The most distinctive feature of this site is a tryptophan on a target helix, a broad, flat, mostly nonpolar surface that a binder can cover from several directions. The target is a D-Ala-D-Ala carboxypeptidase from Nitrosomonas nitrosa, a metallopeptidase, and the binder is a small helical protein of 72 residues. Every structure and every outcome below comes from a structural model, so the effects are likely but have not been tested in the laboratory.

Target sequence: MLCIECWVSPGTYADRGLPFYRYPAELVAVSTGVFEGQQCLMTPRTRSQWRAMHTTAANDGVGLQICWAFRSADQQAKLIRDQLAWGGKLDYLLTWIAAPGYSEHHTGRALDLDSFPPAEKFEDTPAFDWLCNNTWKFGFKLSYPIGNDSGFIYEPWHWCYQDIIENTALHQSCEVRKI
Starting binder sequence: MLEEEFEELKKLFFSGNYKEFLELLKKVMKRVYNDDDDDDDDDDDRDKQELLFKLQKMKSYFEQFMEQKEEQ

That tryptophan is the target's W86. In the starting model, the binder's helix 2 meets it with M29, K30 and Y33, and helix 3 adds Q56 and K59. Further along helix 3, the binder's L52 and F53 lie against the target's W96, while Y61 reaches the target's V34, F35 and Q38. Charges matter too: the target offers K78 and K121, but also the acids D82, D114, E120 and E123. Each trial below alters the template, meaning the best design so far, and a change is kept only if the prediction improves.

Q: The first trial makes one change on the binder's helix 2, M to V at position 29, facing the target's W86. Does the shorter side chain matter?

A: The change is predicted to be harmless, neither better nor worse, and the template stays as it is. M29 rests against the target's W86, and V29 does the same. Both side chains are nonpolar, which probably explains why the swap costs nothing.

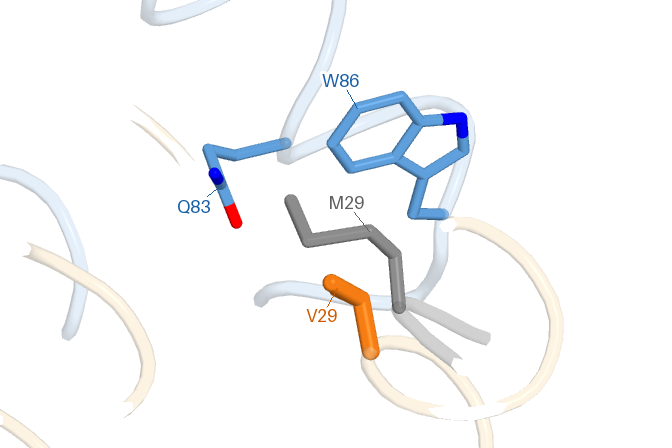
Close-up of M to V at position 29, with the old side chain in gray, the new one in orange and the target's Q83 and W86 in blue. The close-ups each come from a single predicted structure, whose polar contacts are dashed; the text counts only contacts that most of the models share.

Q: The next trial makes two changes on helix 3, K to Y at position 59 and S to D at position 60. These neighbors lie near the target's K78, D82 and W86. What happens to the prediction?

A: The pair is computed to be strongly favorable, and both changes join the template. K59 had a salt bridge with the target's D82, sat near the like charge of K78 and touched W86. Y59 gives up the salt bridge but lies against D82 and W86. S60 had touched the target's W68; D60 instead forms a salt bridge with K78, though it also sits near the acidic D82. A plausible reason is the better match of charge to K78, but the trial cannot divide the credit between the two changes.

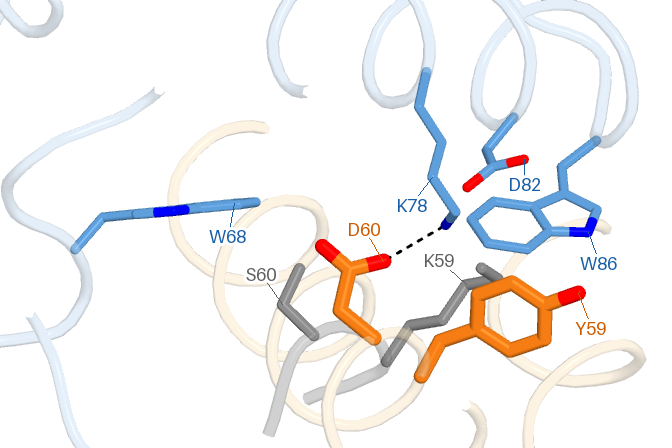
Close-up of K to Y at position 59 and S to D at position 60, with the target's W68, K78, D82 and W86.

Q: This trial pairs Y to R at position 33, on helix 2, with E to S at position 50, on helix 3. What do they do together?

A: Together they are predicted to be very harmful, and the template is kept. Y33 had hydrogen-bonded to the target's Q83 and covered Q83, W86, G87, G88, Y92 and L93. E50 had hydrogen-bonded to the backbone of F122 and touched W157, despite sitting near the like charge of D114. In the new model neither R33 nor S50 has a reliably placed side chain, so no contact can be credited to them. Losing the broad aromatic contact of Y33 may be part of the cost, but the two changes were not separated.

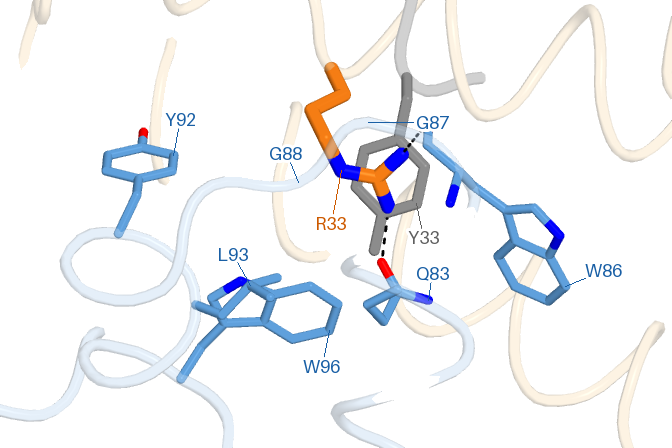
Close-up of Y to R at position 33, with the target's Q83, W86, G87, G88, Y92, L93 and W96.

Q: Now a single change on helix 3, K to L at position 57, beside the target's W68. Does a greasy side chain help here?

A: The calculation is indifferent to it, and the template does not change. K57 touches only W68, whereas L57 touches V34, F35, C67 and W68 of the target. Yet the binder's F14 loses its contact with F35. The gain and the loss may roughly cancel, a reminder that more contacts around one residue need not mean a better prediction.

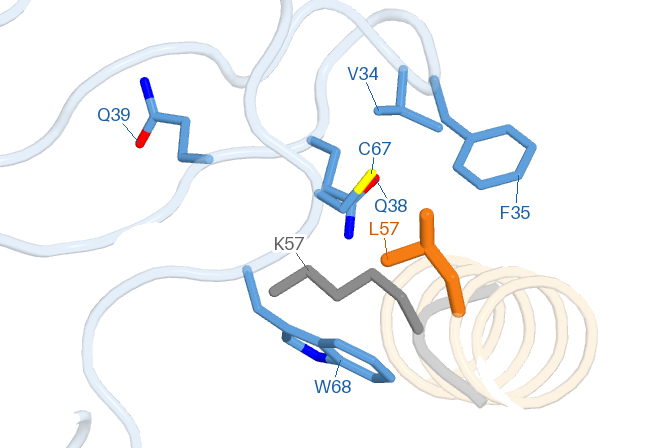
Close-up of K to L at position 57, with the target's V34, F35, Q38, Q39, C67 and W68.

Q: The next trial moves to the start of helix 1, with E to L at position 3. The nearby target residues are P118, A119 and E120. What does the change do?

A: It is favored by the calculation, a plain improvement, and L3 enters the template. E3 had no steady contact with the target, and in the starting model it lay near the like charge of E120. L3 rests on P118 and E120. The likely reason is that a nonpolar side chain suits the proline and no longer sets one negative charge near another.

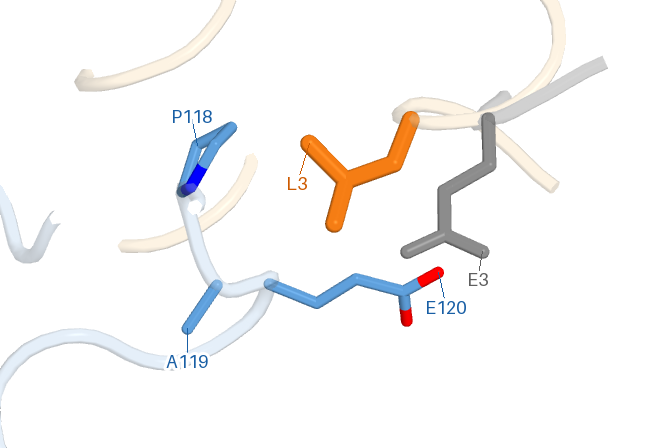
Close-up of E to L at position 3, with the target's P118, A119 and E120.

Q: Position 33 returns, this time alone, with Y to H. Histidine is also a ring that can hydrogen-bond. Is it an adequate stand-in?

A: No, the change is predicted to be harmful, and Y33 remains. H33 keeps the hydrogen bond to the target's Q83 and the contacts with Q83, W86, G87 and G88, but it no longer reaches Y92 and L93. Elsewhere, the binder's L3 loses P118, and its D43 comes near the like charge of E123. The smaller, more polar ring probably covers this nonpolar patch less well.

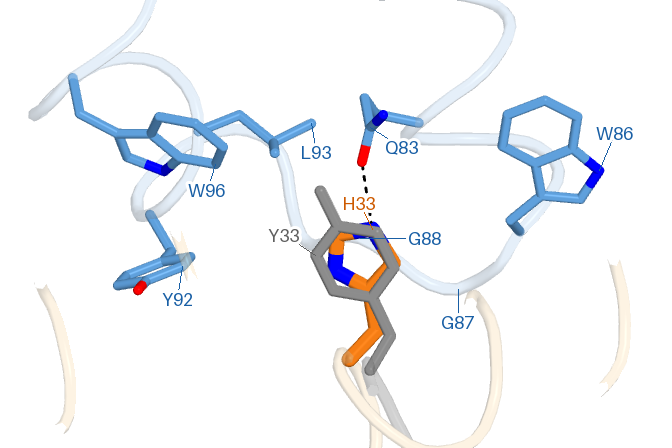
Close-up of Y to H at position 33, with the target's Q83, W86, G87, G88, Y92, L93 and W96.

Q: On helix 3, the binder's L52 lies against the target's W96. This trial changes L to F at position 52. Is a larger nonpolar group welcome?

A: The change is strongly disfavored by the calculation, and L52 stays. F52 leaves W96 and turns up against Q83 and W86, while L3 loses its contact with E120. The inference is one of size: the bulkier ring does not seem to fit where leucine did, even though both are nonpolar.

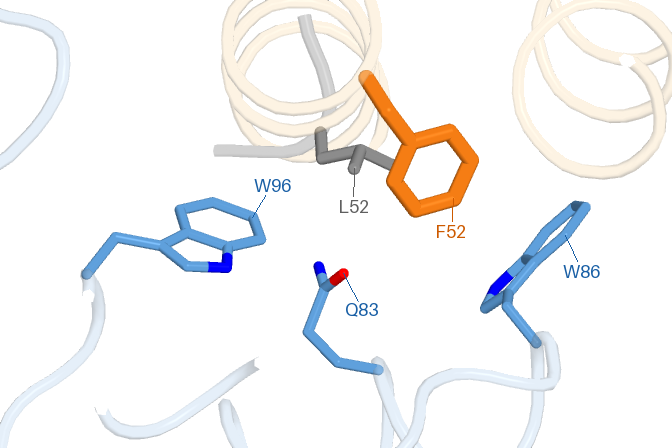
Close-up of L to F at position 52, with the target's Q83, W86 and W96.

Q: Further along helix 3, the change is Y to F at position 61, near the target's F35 and Q38. It removes a single hydroxyl. Is that group needed?

A: Apparently not: the change is computed to be neutral, and the template is retained. Y61 and F61 both lie against F35 and Q38. The aromatic ring is common to both, so it probably supplies what matters here. Away from the change, the binder's E63 is no longer close to the like charge of D82, with no visible benefit.

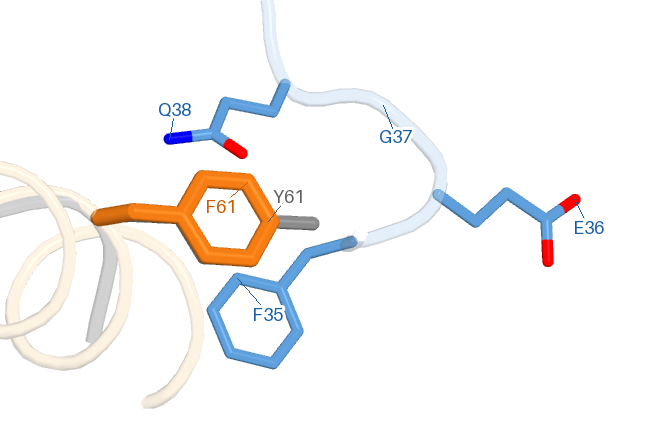
Close-up of Y to F at position 61, with the target's F35, E36, G37 and Q38.

Q: At the other end of helix 3, the trial makes R to H at position 46, near the target's E123, Y154, P156 and W157. Does the prediction depend on the arginine?

A: The switch makes no real difference in the calculation, so R46 stays. R46 has a salt bridge with E123; H46 has a hydrogen bond to it instead, and both touch Y154, P156 and W157. Keeping a polar link to E123 may be enough. The binder's D47 also gains a salt bridge with K121, while F53 trades some of its contacts.

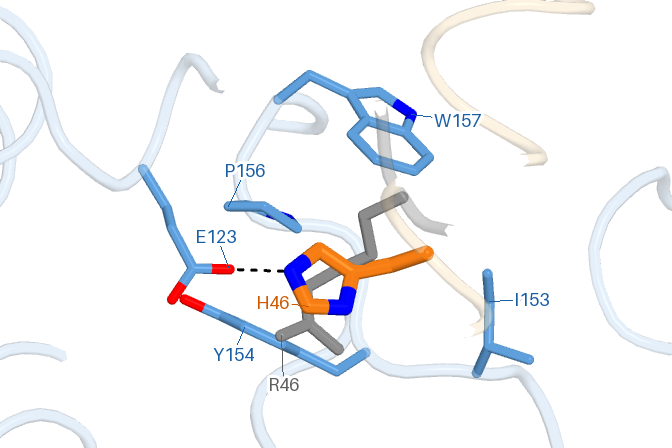
Close-up of R to H at position 46, with the target's E123, I153, Y154, P156 and W157.

Q: Two glutamines on helix 3 change together, Q to R at position 49 and Q to N at position 56. The first lies near the target's Y92 and W96, the second near D82, Q83 and W86. How does the pair fare?

A: The pair is predicted to be very harmful, and both glutamines are kept. R49 still touches Y92 and W96 and adds I153, but the hydrogen bond from Q49 to Y92 is gone. N56 keeps the hydrogen bond to Q83 and the contacts with W68 and L79, but loses D82 and W86. L3 also comes away from P118 and E120. The shorter reach of asparagine may contribute, but the trial does not show which change does the damage.

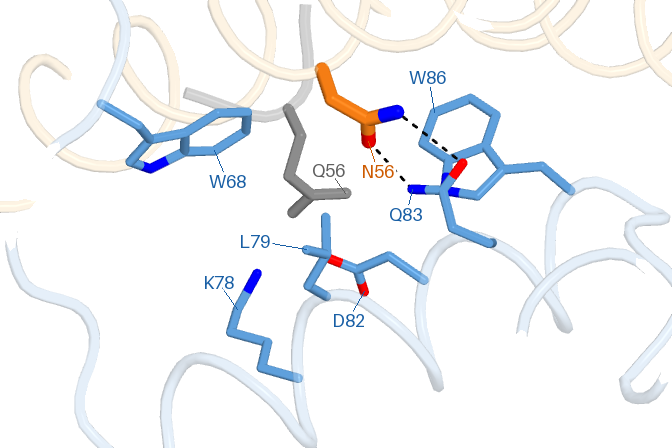
Close-up of Q to N at position 56, with the target's W68, K78, L79, D82, Q83 and W86.

Q: D to N at position 60 removes a negative charge while nearly preserving size. The template's D60 faces the target's K78 and D82. What follows?

A: The change is computed to be unfavorable, and D60 stays. Its salt bridge with K78 disappears, and N60 touches W68 instead. Losing the charge that matches K78 is the likeliest reason. However, the whole binder shifts on the target, and L3 loses P118 and E120, so the effect is not purely local.

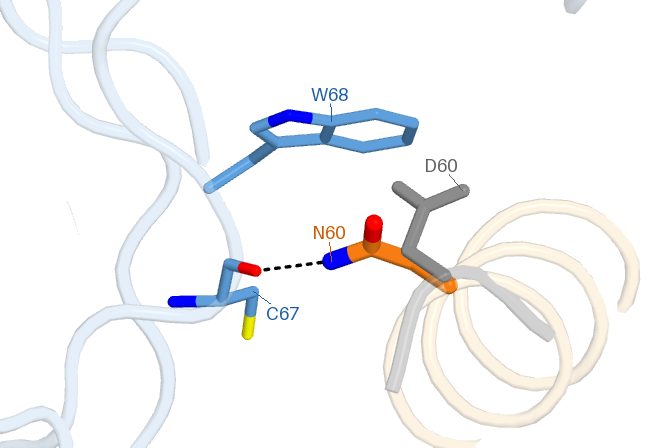
Close-up of D to N at position 60, with the old binder laid onto the new pose and the target's C67 and W68.

Q: On helix 2, at the edge of W86, the trial makes K to R at position 26. Does it matter which positive side chain sits there?

A: The prediction hardly moves, so the change is harmless, and the template remains the same. K26 and R26 each make only a glancing contact with the target's W86. With the charge preserved and so little contact at stake, a neutral result is unsurprising.

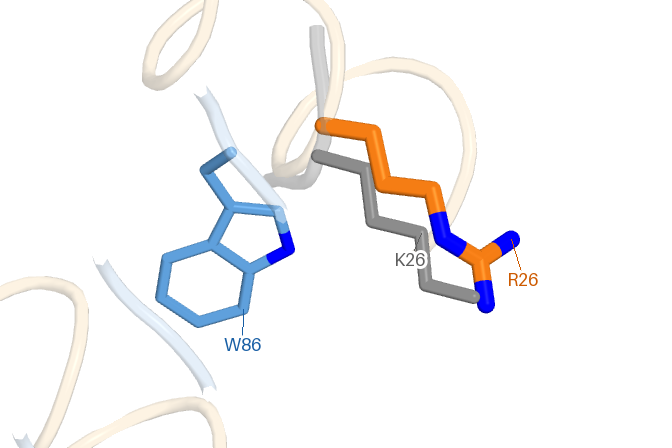
Close-up of K to R at position 26, with the target's W86.

Q: Two residues flanking the target's W86 change at once, K to L at position 30 on helix 2 and Y to I at position 59 on helix 3. Does making both aliphatic help?

A: The combination is strongly disfavored by the calculation, and neither change is adopted. Yet L30 and I59 both still touch W86, just as K30 and Y59 did. The local contacts therefore do not explain the size of the drop. Elsewhere, L3 loses P118 and E120, and F14 loses F35, while D47, Q49 and E50 gain contacts. Which change is responsible remains open.

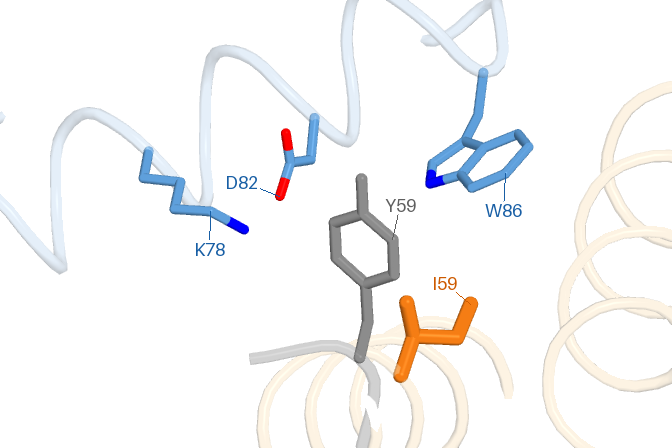
Close-up of Y to I at position 59, with the target's K78, D82 and W86.

Q: Position 56 is tried by itself, with Q to R. The neighborhood includes the target's acidic D82. Can a positive charge take the glutamine's place?

A: It is predicted to be harmful, and Q56 is retained. Q56 had hydrogen bonds to D82 and Q83 and contacts with W68, L79, D82 and W86. R56 instead forms a salt bridge with D112 and touches L79 and W96, but lies near the like charge of the target's R71. The binder shifts, Y33 comes off W86 and L3 loses its contacts. The new salt bridge evidently does not make up for these losses in the model.

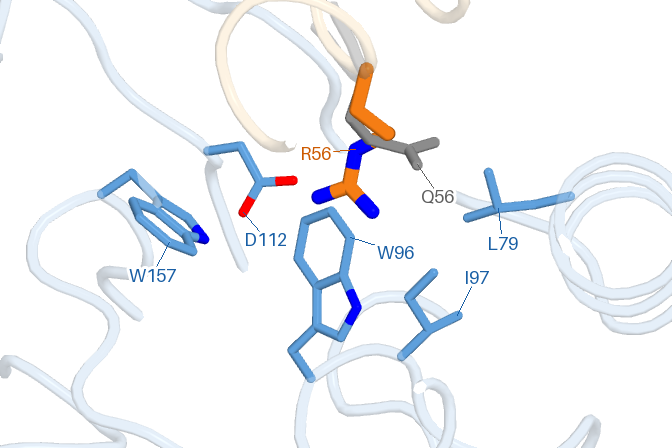
Close-up of Q to R at position 56, with the old binder laid onto the new pose and the target's L79, W96, I97, D112 and W157.

Q: The last trial makes E to W at position 50, on helix 3, near the target's D114 and W157. What does a large aromatic do there?

A: It is predicted to be helpful, a plain gain, and W50 joins the template. E50 had touched W157 while sitting near the like charge of D114. W50 touches C67, D112, L113, D114 and W157, and hydrogen-bonds to D114. Replacing a repelling charge with a broad aromatic side chain is the likely reason. R46 loses W157 and F53 loses W68 as a packing partner, though F53 gains a hydrogen bond from its own backbone to W68.

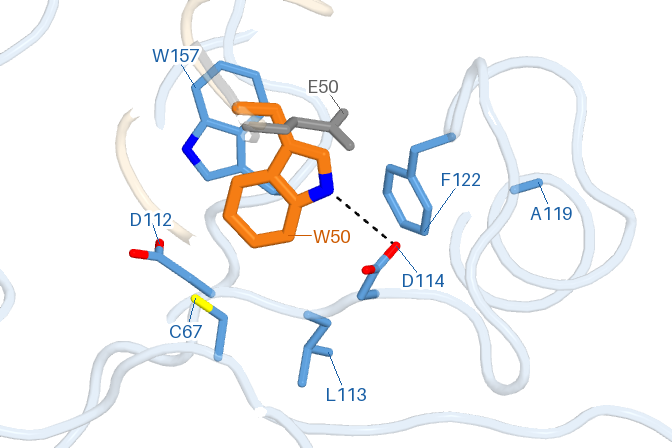
Close-up of E to W at position 50, with the target's C67, D112, L113, D114, A119, F122 and W157.

The overall best design is therefore the starting binder with L3, W50, Y59 and D60, and it is predicted to be far better than the start.

Final binder sequence: MLLEEFEELKKLFFSGNYKEFLELLKKVMKRVYNDDDDDDDDDDDRDKQWLLFKLQKMYDYFEQFMEQKEEQ

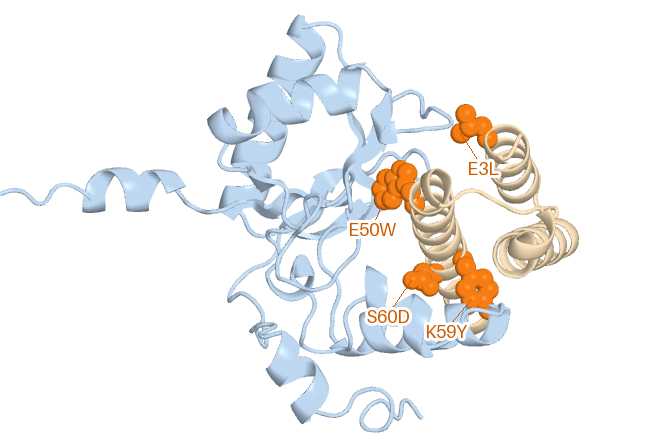
The whole final complex, with the target in pale blue, the binder in pale orange and the side chains that differ from the start as orange spheres.

Q: What does this target want from a binder, as far as the predictions go?

A: They favor a tyrosine at position 33, covering the target's W86, Y92 and L93 and hydrogen-bonding to Q83; histidine there does worse. They favor leucine at 52 against W96, where phenylalanine appears too bulky, and glutamine at 56, reaching D82 and Q83, rather than arginine. An acid at 60 suits K78, and its neutral counterpart does worse. At the edges, a nonpolar side chain at 3 suits P118, and a tryptophan at 50 suits the surface around D114 and W157. Tyrosine at 59 arrived in a successful pair and was replaced in a failed one, so its own share is unsettled, as are those of K30 and Q49. Positions 26, 29, 46, 57 and 61 tolerate the changes tried. What the predictions advise against is placing acids beside D114 or E120 without a compensating partner, and trading the central fit for a new charge or extra bulk.